Nanobody mutations at an interface with mannose-1-phosphate guanylyltransferase

The starting design is a 119-residue nanobody modelled against mannose-1-phosphate guanylyltransferase, of which the target sequence may be a single domain.

Target: MNSTTTKRPWGSFTRFTDNENSTVKLLNINKGEQLSLQYHMKRSEFWRVISGNPEIIIDEQKYDAKEGDEFNVSAESKHRIGAPYDDVVILEISKGDFDENDIVRLEDKYNRV

Starting binder: QVKLQESGGGLVQPGGSLRLSCASSVPVISFLASGWYRQAPGKQRELVAGITYEGNTGYADSVKGRFTISRDDAKNTVFLQMNSLTTEDTAVYYCNAFAYLRGRYRSYWGQGTQVTVSS

The two are predicted to dock like this:
Amino acid sequence: MNSTTTKRPWGSFTRFTDNENSTVKLLNINKGEQLSLQYHMKRSEFWRVISGNPEIIIDEQKYDAKEGDEFNVSAESKHRIGAPYDDVVILEISKGDFDENDIVRLEDKYNRV
Amino acid sequence: QVKLQESGGGLVQPGGSLRLSCASSVPVISFLASGWYRQAPGKQRELVAGITYEGNTGYADSVKGRFTISRDDAKNTVFLQMNSLTTEDTAVYYCNAFAYLRGRYRSYWGQGTQVTVSS
Repeated sequence: MNSTTTKRPWGSFTRFTDNENSTVKLLNINKGEQLSLQYHMKRSEFWRVISGNPEIIIDEQKYDAKEGDEFNVSAESKHRIGAPYDDVVILEISKGDFDENDIVRLEDKYNRV
Repeated sequence: QVKLQESGGGLVQPGGSLRLSCASSVPVISFLASGWYRQAPGKQRELVAGITYEGNTGYADSVKGRFTISRDDAKNTVFLQMNSLTTEDTAVYYCNAFAYLRGRYRSYWGQGTQVTVSS
């Protein structure tokens, strides 16, 4: 997902979507918890770390992330967000129609698979 | 070492069917996920169908209703049944497995099998 920044005399703004179907979430992940390892067949996502120090998995790569870090997660990429050290808040933006059948979960700590 | 071997590709007429097999040197139940990817000339490789350890499946829109992925744990094999084939399905098909080994996520790939759909 690409964003566009526009300058103005007062500063700037960054546009992540422009008159399109999208889903925007804040993910609040308690310390010691994690989301399922999953992928989407169609949707891509953008993540920005709002607070905390998440552990990010994208395919074979592992990232120890911090506030302000950004990630683009392509369709078909296996991904997971965990909060091993502290409470974590992630801004998530995805484009396109939401479809629960687009999600394929590989692991689910909470047995939702 | 994990080895994956595809078979079942070939030349087929439009509207025909093929069944691809991916044999694994280790139990397929040990993978977090398995899948079939394809790559047509001049295009990026794309995931066509996936199946997880628990049997959850996902399909690309272009193949939904025509392709079926399945897993036979006794044969250590992942299958892709391809029906109603069109020339747009012509590609090299790759088997993939995704696993967690020795503290790391790893992907394993077969060498690919050619599927050609032409009249």

All structures here are predicted, and every effect on binding is computed from them rather than measured. Residues are numbered sequentially along each chain, not by an antibody scheme.

The binder sits on several strands and their neighbouring loops. In its framework, Tyr37 hydrogen-bonds to target Lys78, and Asp61 forms a salt bridge with target Lys42. Binder Leu47 lies against target Tyr39, Met41 and Glu76, making a backbone hydrogen bond to the last. Ala33 in CDR1 and Thr52 in CDR2 rest on target Leu106, while CDR3 reaches the target through Phe98, Tyr105 and Ser107. Each step mutates the parent sequence, the best binder so far, and is compared with it.

Step 1. The mutations are G50Y, T52M, N56F and F98M. In CDR2, Gly50 grazes target Tyr39, Thr52 rests on target Leu106, and Asn56 brushes target Val104 and Arg105. Phe98 packs against target Asp59, Lys78 and Leu106. The variant ranks far worse and is dropped. It has no reliable pose, so any explanation is tentative: three larger side chains may crowd CDR2 while CDR3 loses a ring.

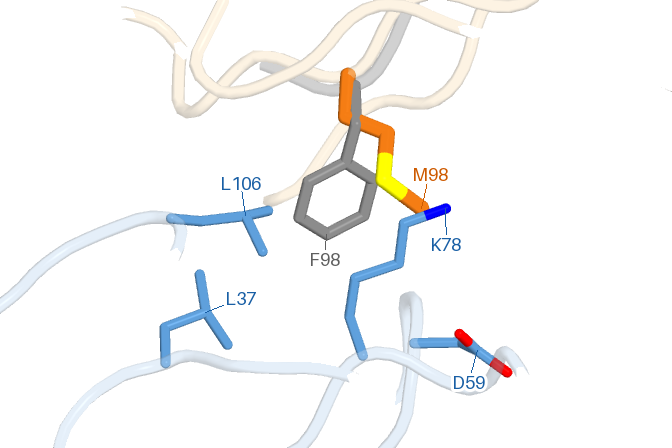
F98M laid onto the parent's pose by target Leu37, Asp59, Lys78 and Leu106, with the old side chain gray, the new one orange and target residues blue. Here and below, any dashes link polar atoms that lie close in one sampled model; the text goes by what most predictions agree on, which may be fewer bonds.

Step 2. V28I, T52S, F98W and S107N come together. Val28 in CDR1 has no lasting target contact, Thr52 and Phe98 share target Leu106, and Ser107 lies against target Glu60 with a backbone hydrogen bond. The set is predicted to be harmful, and the parent stands. No convincing complex forms. Tryptophan may be too large for position 98, though it is not tested alone.

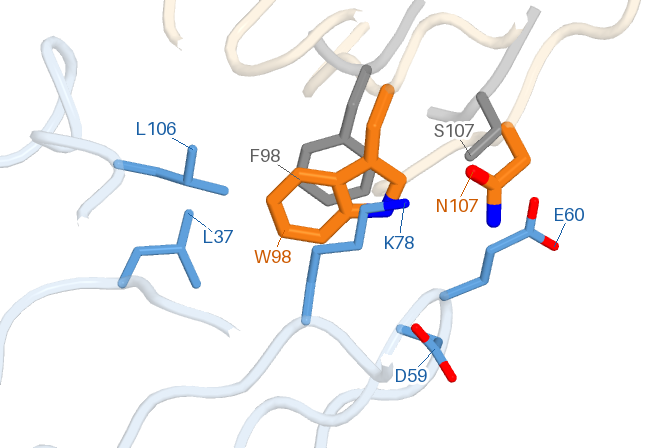
F98W and S107N near target Asp59, Glu60, Lys78 and Leu106.

Step 3. This variant carries T52Y, T57S, Y59D and Y105K. Thr52 contacts target Leu106, while its CDR2 neighbours Thr57 and Tyr59 skim target Val104 and Met41 respectively. Binder Tyr105 packs against target Leu37 and Ile57 and hydrogen-bonds to target Arg80. Predicted to bind far worse, the variant is discarded. Its placement is uncertain, but lysine would plausibly be a poor substitute, bringing positive charge toward an arginine and no ring to cover the nonpolar pair.

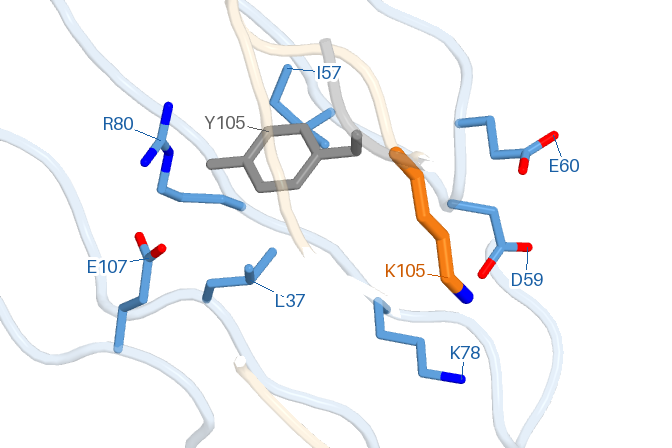
Y105K laid onto the parent's pose near target Leu37, Ile57 and Arg80.

Step 4. A33D and N56Q replace an alanine resting on target Leu106 and an asparagine at the edge of target Val104 and Arg105. The pair ranks better and enters the parent sequence. Asp33 keeps the leucine contact and adds a salt bridge to target Lys78. Gln56, one methylene longer than asparagine, packs against target Val104 and hydrogen-bonds to the backbone of target Ile103 and Arg105. Either the charge pairing or the longer reach could explain the gain.

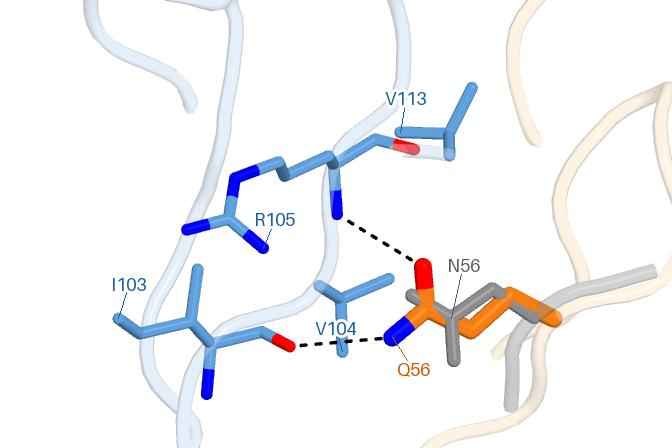
N56Q beside target Ile103, Val104 and Arg105.

Step 5. F98M and S107Y both alter CDR3, where Phe98 lies against target Asp59, Lys78 and Leu106, and Ser107 bonds through the backbone to target Glu60. They are expected to hurt badly and are not kept. The model cannot place this binder with confidence. Flexible methionine may fill the ring's space poorly, or tyrosine may be too bulky at 107.

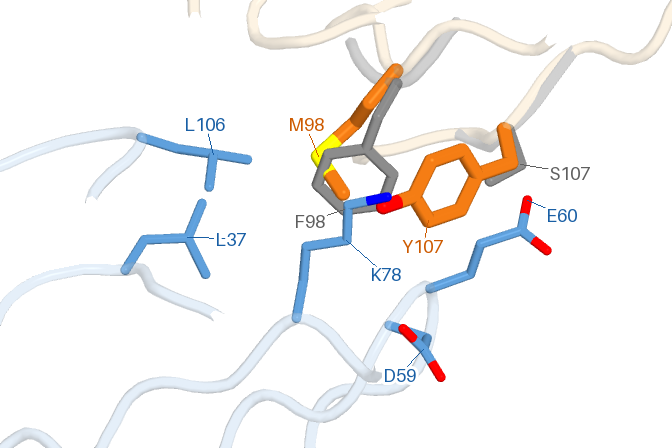
F98M and S107Y laid onto the parent's pose near target Asp59, Glu60, Lys78 and Leu106.

Step 6. Next are I29S, T52S, F98Y and S107D. Ile29 in CDR1 has no steady partner, and Thr52 now only grazes target Val104, Arg105 and Leu106. Phe98 sits by target Asp59, Lys78 and Leu106, and Ser107 by target Glu60. The combination ranks far worse, leaving the parent unchanged. No dependable pose emerges. Repulsion between the new Asp107 and target Glu60 is one possible cause among the four changes.

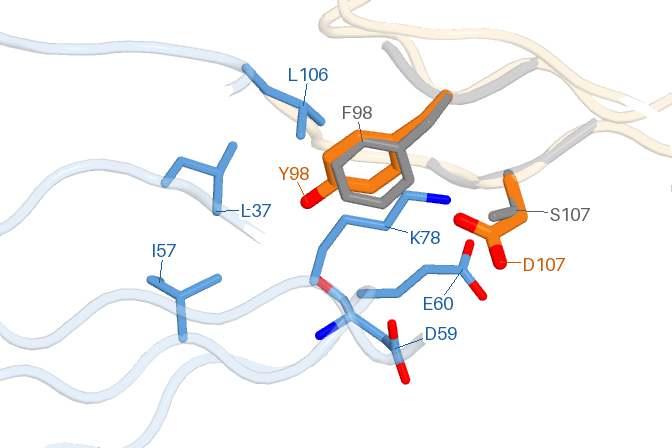
F98Y and S107D laid onto the parent's pose near target Asp59, Glu60, Lys78 and Leu106.

Step 7. T52W enlarges a residue in light contact with target Val104, Arg105 and Leu106. Y105M replaces the tyrosine that covers target Leu37 and Ile57 and bonds to target Arg80. Predicted binding is far worse, so both are dropped. The pose is unresolved, but methionine has no hydroxyl to offer the arginine, and tryptophan may not fit at 52.

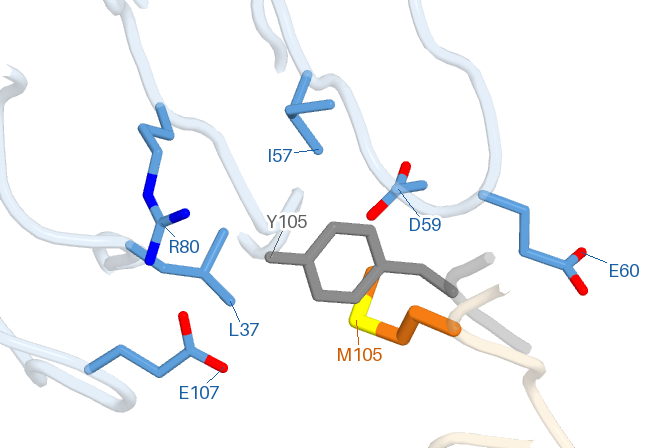
Y105M laid onto the parent's pose near target Leu37, Ile57 and Arg80.

Step 8. Y53D and Q56N both fall in CDR2. Tyr53 brushes target Leu106, and Gln56 engages target Ile103, Val104 and Arg105. The pair is predicted to be harmless but no improvement, and the parent stays. Asp53 still brushes the leucine, while Asn56 retains only the bond to the backbone of target Arg105. Glutamine's extra contacts may therefore matter little, unless Asp53 offsets their loss.

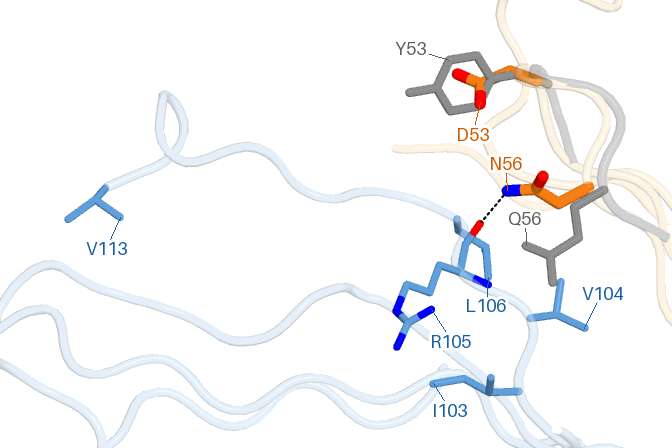
Q56N and Y53D near target Ile103, Val104, Arg105 and Leu106.

Step 9. G58D adds a side chain where CDR2 passes close to target Met41 and Val104, and F98L replaces the ring against target Asp59, Lys78 and Leu106. This variant ranks far worse and is set aside. With no trustworthy pose, two explanations remain open: a carboxylate suits those nonpolar neighbours poorly, and leucine lacks phenylalanine's broad, flat face.

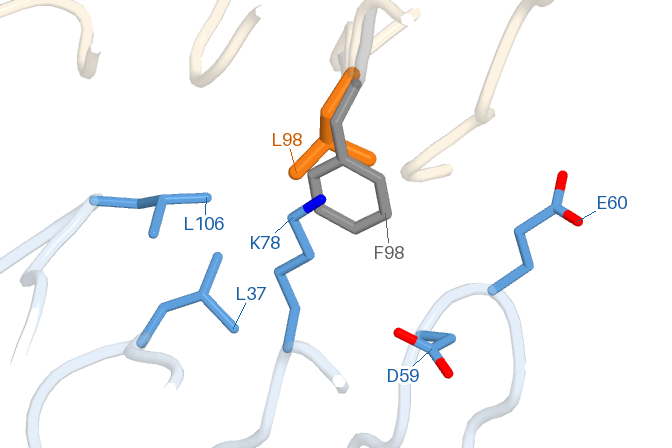
F98L laid onto the parent's pose near target Asp59, Lys78 and Leu106.

Step 10. I29T changes a residue with no persistent target contact, and T52S removes a methyl group near target Val104, Arg105 and Leu106. The variant is predicted to bind better and becomes the parent. Thr29 also lacks a steady partner, and Ser52 just skims target Val104 and Arg105. The contacts do not explain the improvement. T52S also appears in steps 2 and 6, so its effect may be masked there by the accompanying mutations.

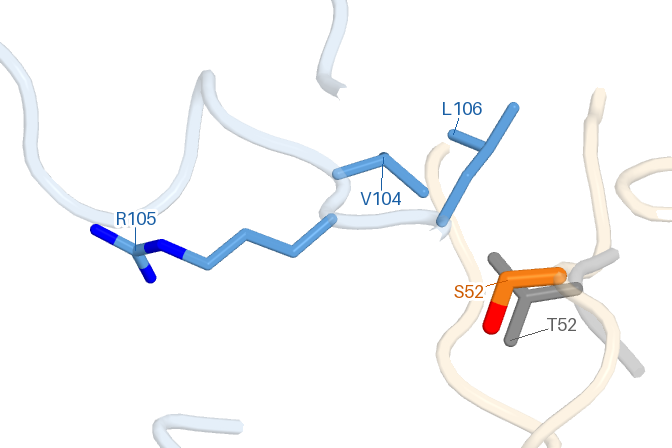
T52S near target Val104, Arg105 and Leu106.

Step 11. I51R and G58E introduce charges into CDR2, where Ile51 grazes target Tyr39 and Gly58 grazes target Met41 and Val104. A large loss of binding is predicted, and neither is retained. No clear binding mode appears. Position 51 usually faces into a nanobody's fold, where arginine would be awkward, and glutamate may crowd position 58.

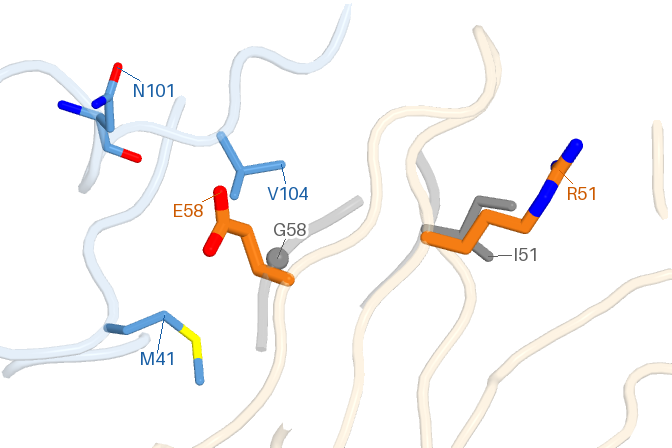
G58E and I51R near target Met41, Asn101 and Val104.

Step 12. E54D shortens a CDR2 side chain that brushes target Val113, and S107N changes the residue bonded to target Glu60. The ranking is about level, so the parent remains. Asp54 skims target Arg105, and Asn107 keeps the backbone hydrogen bond, which needs no particular side chain. Binder Tyr53 gains packing against target Leu106, while Asp33 loses its salt bridge and Gln56 its hold on target Ile103 and Val104. These shifts may offset one another.

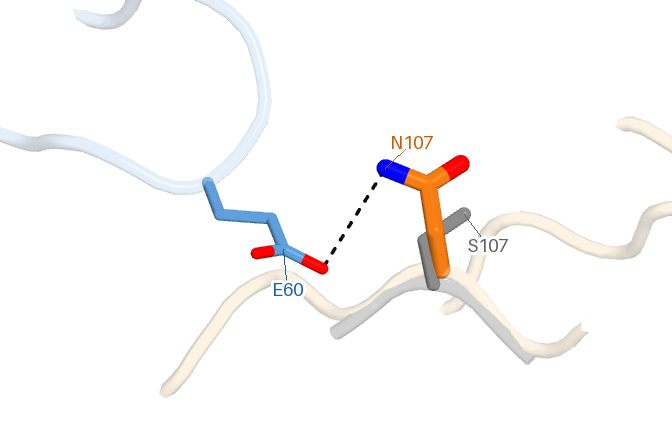
S107N beside target Glu60.

Step 13. The mutations are D33Y, G58D, Y59Q and S107N. Asp33 packs against target Tyr39, Lys78 and Leu106 and pairs with the lysine's charge. Binder Gly58 and Tyr59 both skim target Met41, Gly58 also grazes target Val104, and Ser107 bonds to target Glu60. The set is predicted to be very harmful and is dropped. Tyr33 keeps the packing without the salt bridge, while Gln59 and Asn107 preserve their predecessors' contacts. Asp58 presses against target Met41 and Val104, and binder Leu47 loses its backbone bond to target Glu76. Since step 12 tolerates losing the salt bridge, crowding at 58 or 33 may matter more.

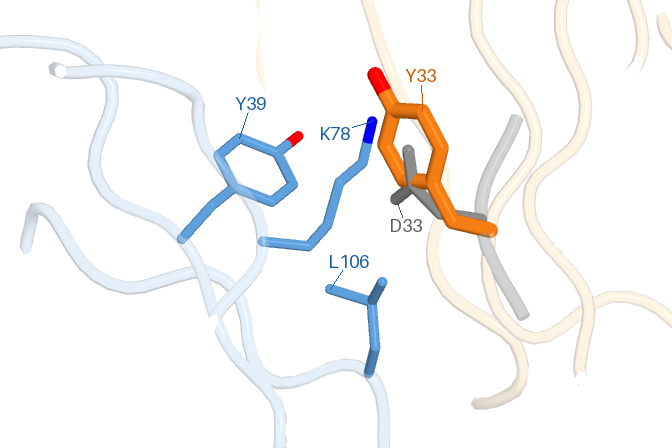
D33Y among target Tyr39, Lys78 and Leu106.

Step 14. V28I and S30T each add one carbon to a CDR1 residue without steady target contact. They are expected neither to help nor to hurt, and are not carried forward. Neither new residue engages the target. Elsewhere, binder Tyr53 gains packing with target Leu106, binder Glu54 with target Val113, and binder Tyr105 bonds to target Glu107. Additional contacts evidently need not raise the ranking.

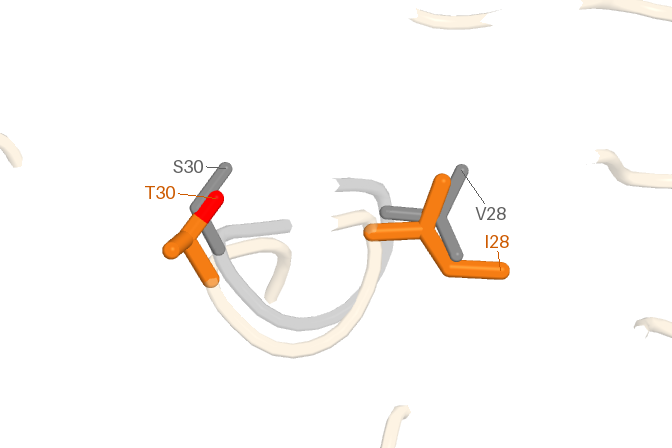
S30T and V28I, with no target residue near enough to draw.

Step 15. G50E, S52A, G58N and F98R arrive together. The three small CDR2 residues lightly touch target Tyr39, Met41, Val104 and Arg105 between them, and Phe98 contacts target Asp59, Lys78 and Leu106. Ranking far worse, the variant is discarded. It finds no credible pose. Filling both glycine positions may obstruct the approach, and Arg98 would bring positive charge near target Lys78.

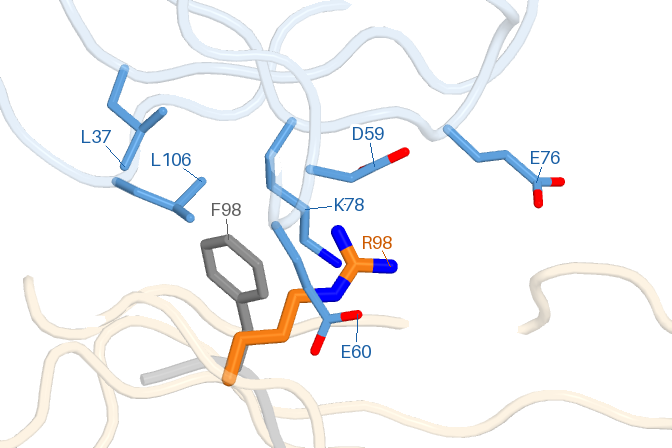
F98R laid onto the parent's pose near target Asp59, Lys78 and Leu106.

Step 16. G50D places a carboxylate where glycine grazes target Tyr39, and F98A removes the ring that meets target Asp59, Lys78 and Leu106. The pair is expected to hurt severely, and the parent is kept. The complex is too uncertain to read, but alanine probably leaves a gap while aspartate adds charge in a tight space.

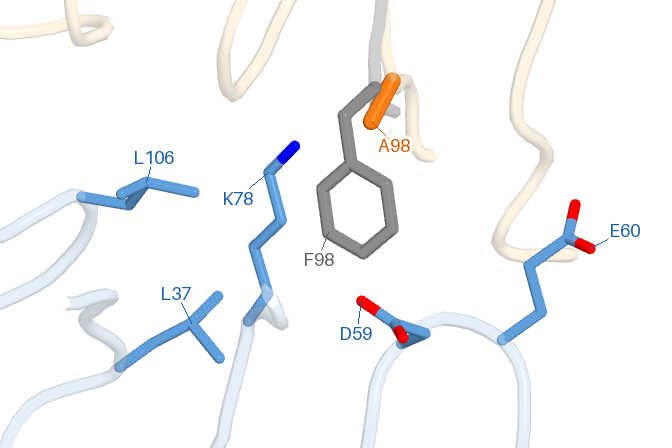
F98A laid onto the parent's pose near target Asp59, Lys78 and Leu106.

Step 17. G50S and Y59K change binder residues in slight contact with target Tyr39 and Met41 respectively. This variant is predicted to bind worse and is not adopted. Ser50 gains a hydrogen bond to target Tyr39, and Lys59 still brushes the methionine. However, binder Asp33 loses its salt bridge and Phe98 its packing against target Leu106. Even a small side chain at 50 may nudge the binder out of place, though the lysine could also be responsible.

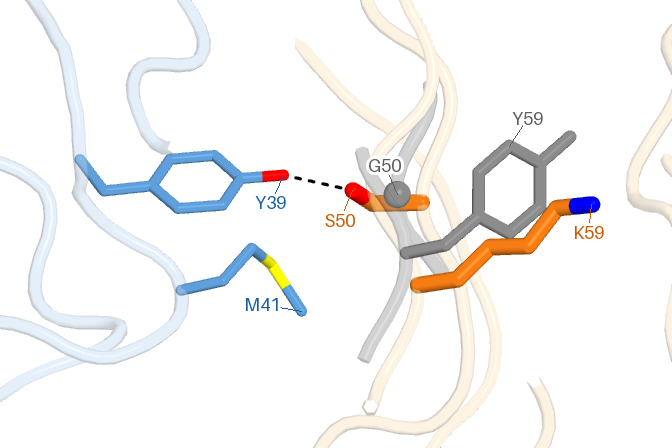
G50S and Y59K near target Tyr39 and Met41.

Step 18. This step combines V28I, Y53S, F98Y and S107N. Val28 and Tyr53 have no steady target contact in the parent, Phe98 packs against target Asp59, Lys78 and Leu106, and Ser107 bonds to target Glu60. The set is predicted to be helpful, and all four mutations are kept. Ile28 still has no steady partner, Ser53 brushes target Leu106, and Asn107 preserves the backbone bond. Tyr98 retains the ring's packing and adds a hydrogen bond to the backbone of target Asp59. That bond plausibly contributes, but it is not isolated, and F98Y ranks far worse with different companions in step 6.

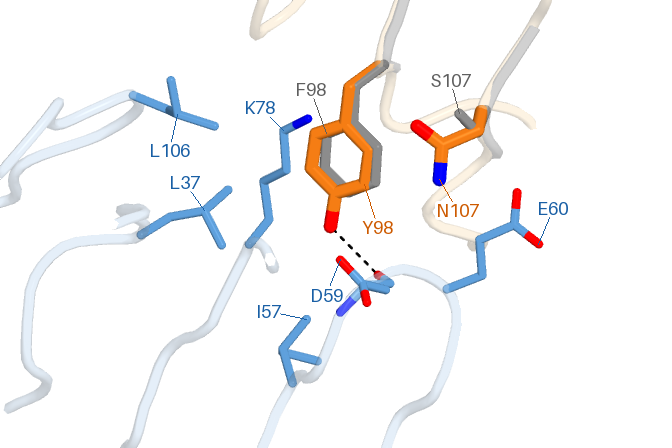
F98Y and S107N near target Asp59, Glu60, Lys78 and Leu106.

The step 18 design is the best overall and ranks far better than the start, with moderate confidence in its predicted interface. It carries V28I, I29T, A33D, T52S, Y53S, N56Q, F98Y and S107N.

Final binder: QVKLQESGGGLVQPGGSLRLSCASSVPITSFLDSGWYRQAPGKQRELVAGISSEGQTGYADSVKGRFTISRDDAKNTVFLQMNSLTTEDTAVYYCNAYAYLRGRYRNYWGQGTQVTVSS

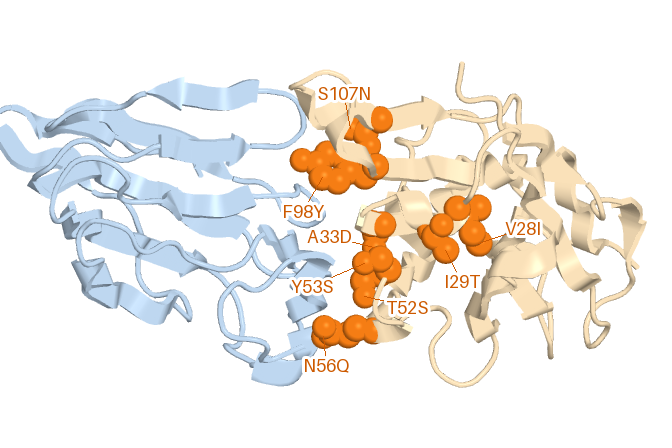
The whole final complex, with the target pale blue, the binder pale orange and side chains that differ from the start as orange spheres.

For this target, the predictions favor a binder that surrounds target Lys78 and Leu106 with an aspartate at 33 and a tyrosine or phenylalanine at 98, while binder Tyr37 hydrogen-bonds to the lysine. They also favor keeping binder Tyr105, whose ring and hydroxyl suit target Ile57 and Arg80. An amide at 56 reaches the target's strand backbone, and serine or asparagine at 107 preserves the backbone bond to target Glu60. Framework Leu47 and Asp61 supply packing and a salt bridge, though neither is varied.

Where CDR2 approaches target Tyr39, Met41 and Val104, the predictions favor small residues: glycine at 50 and 58, and serine or threonine at 52. They disfavor added bulk or charge there, tryptophan or a nonaromatic residue at 98, lysine or methionine at 105, and aspartate or tyrosine at 107. Every step changes several residues at once, so each preference is inferred from combinations.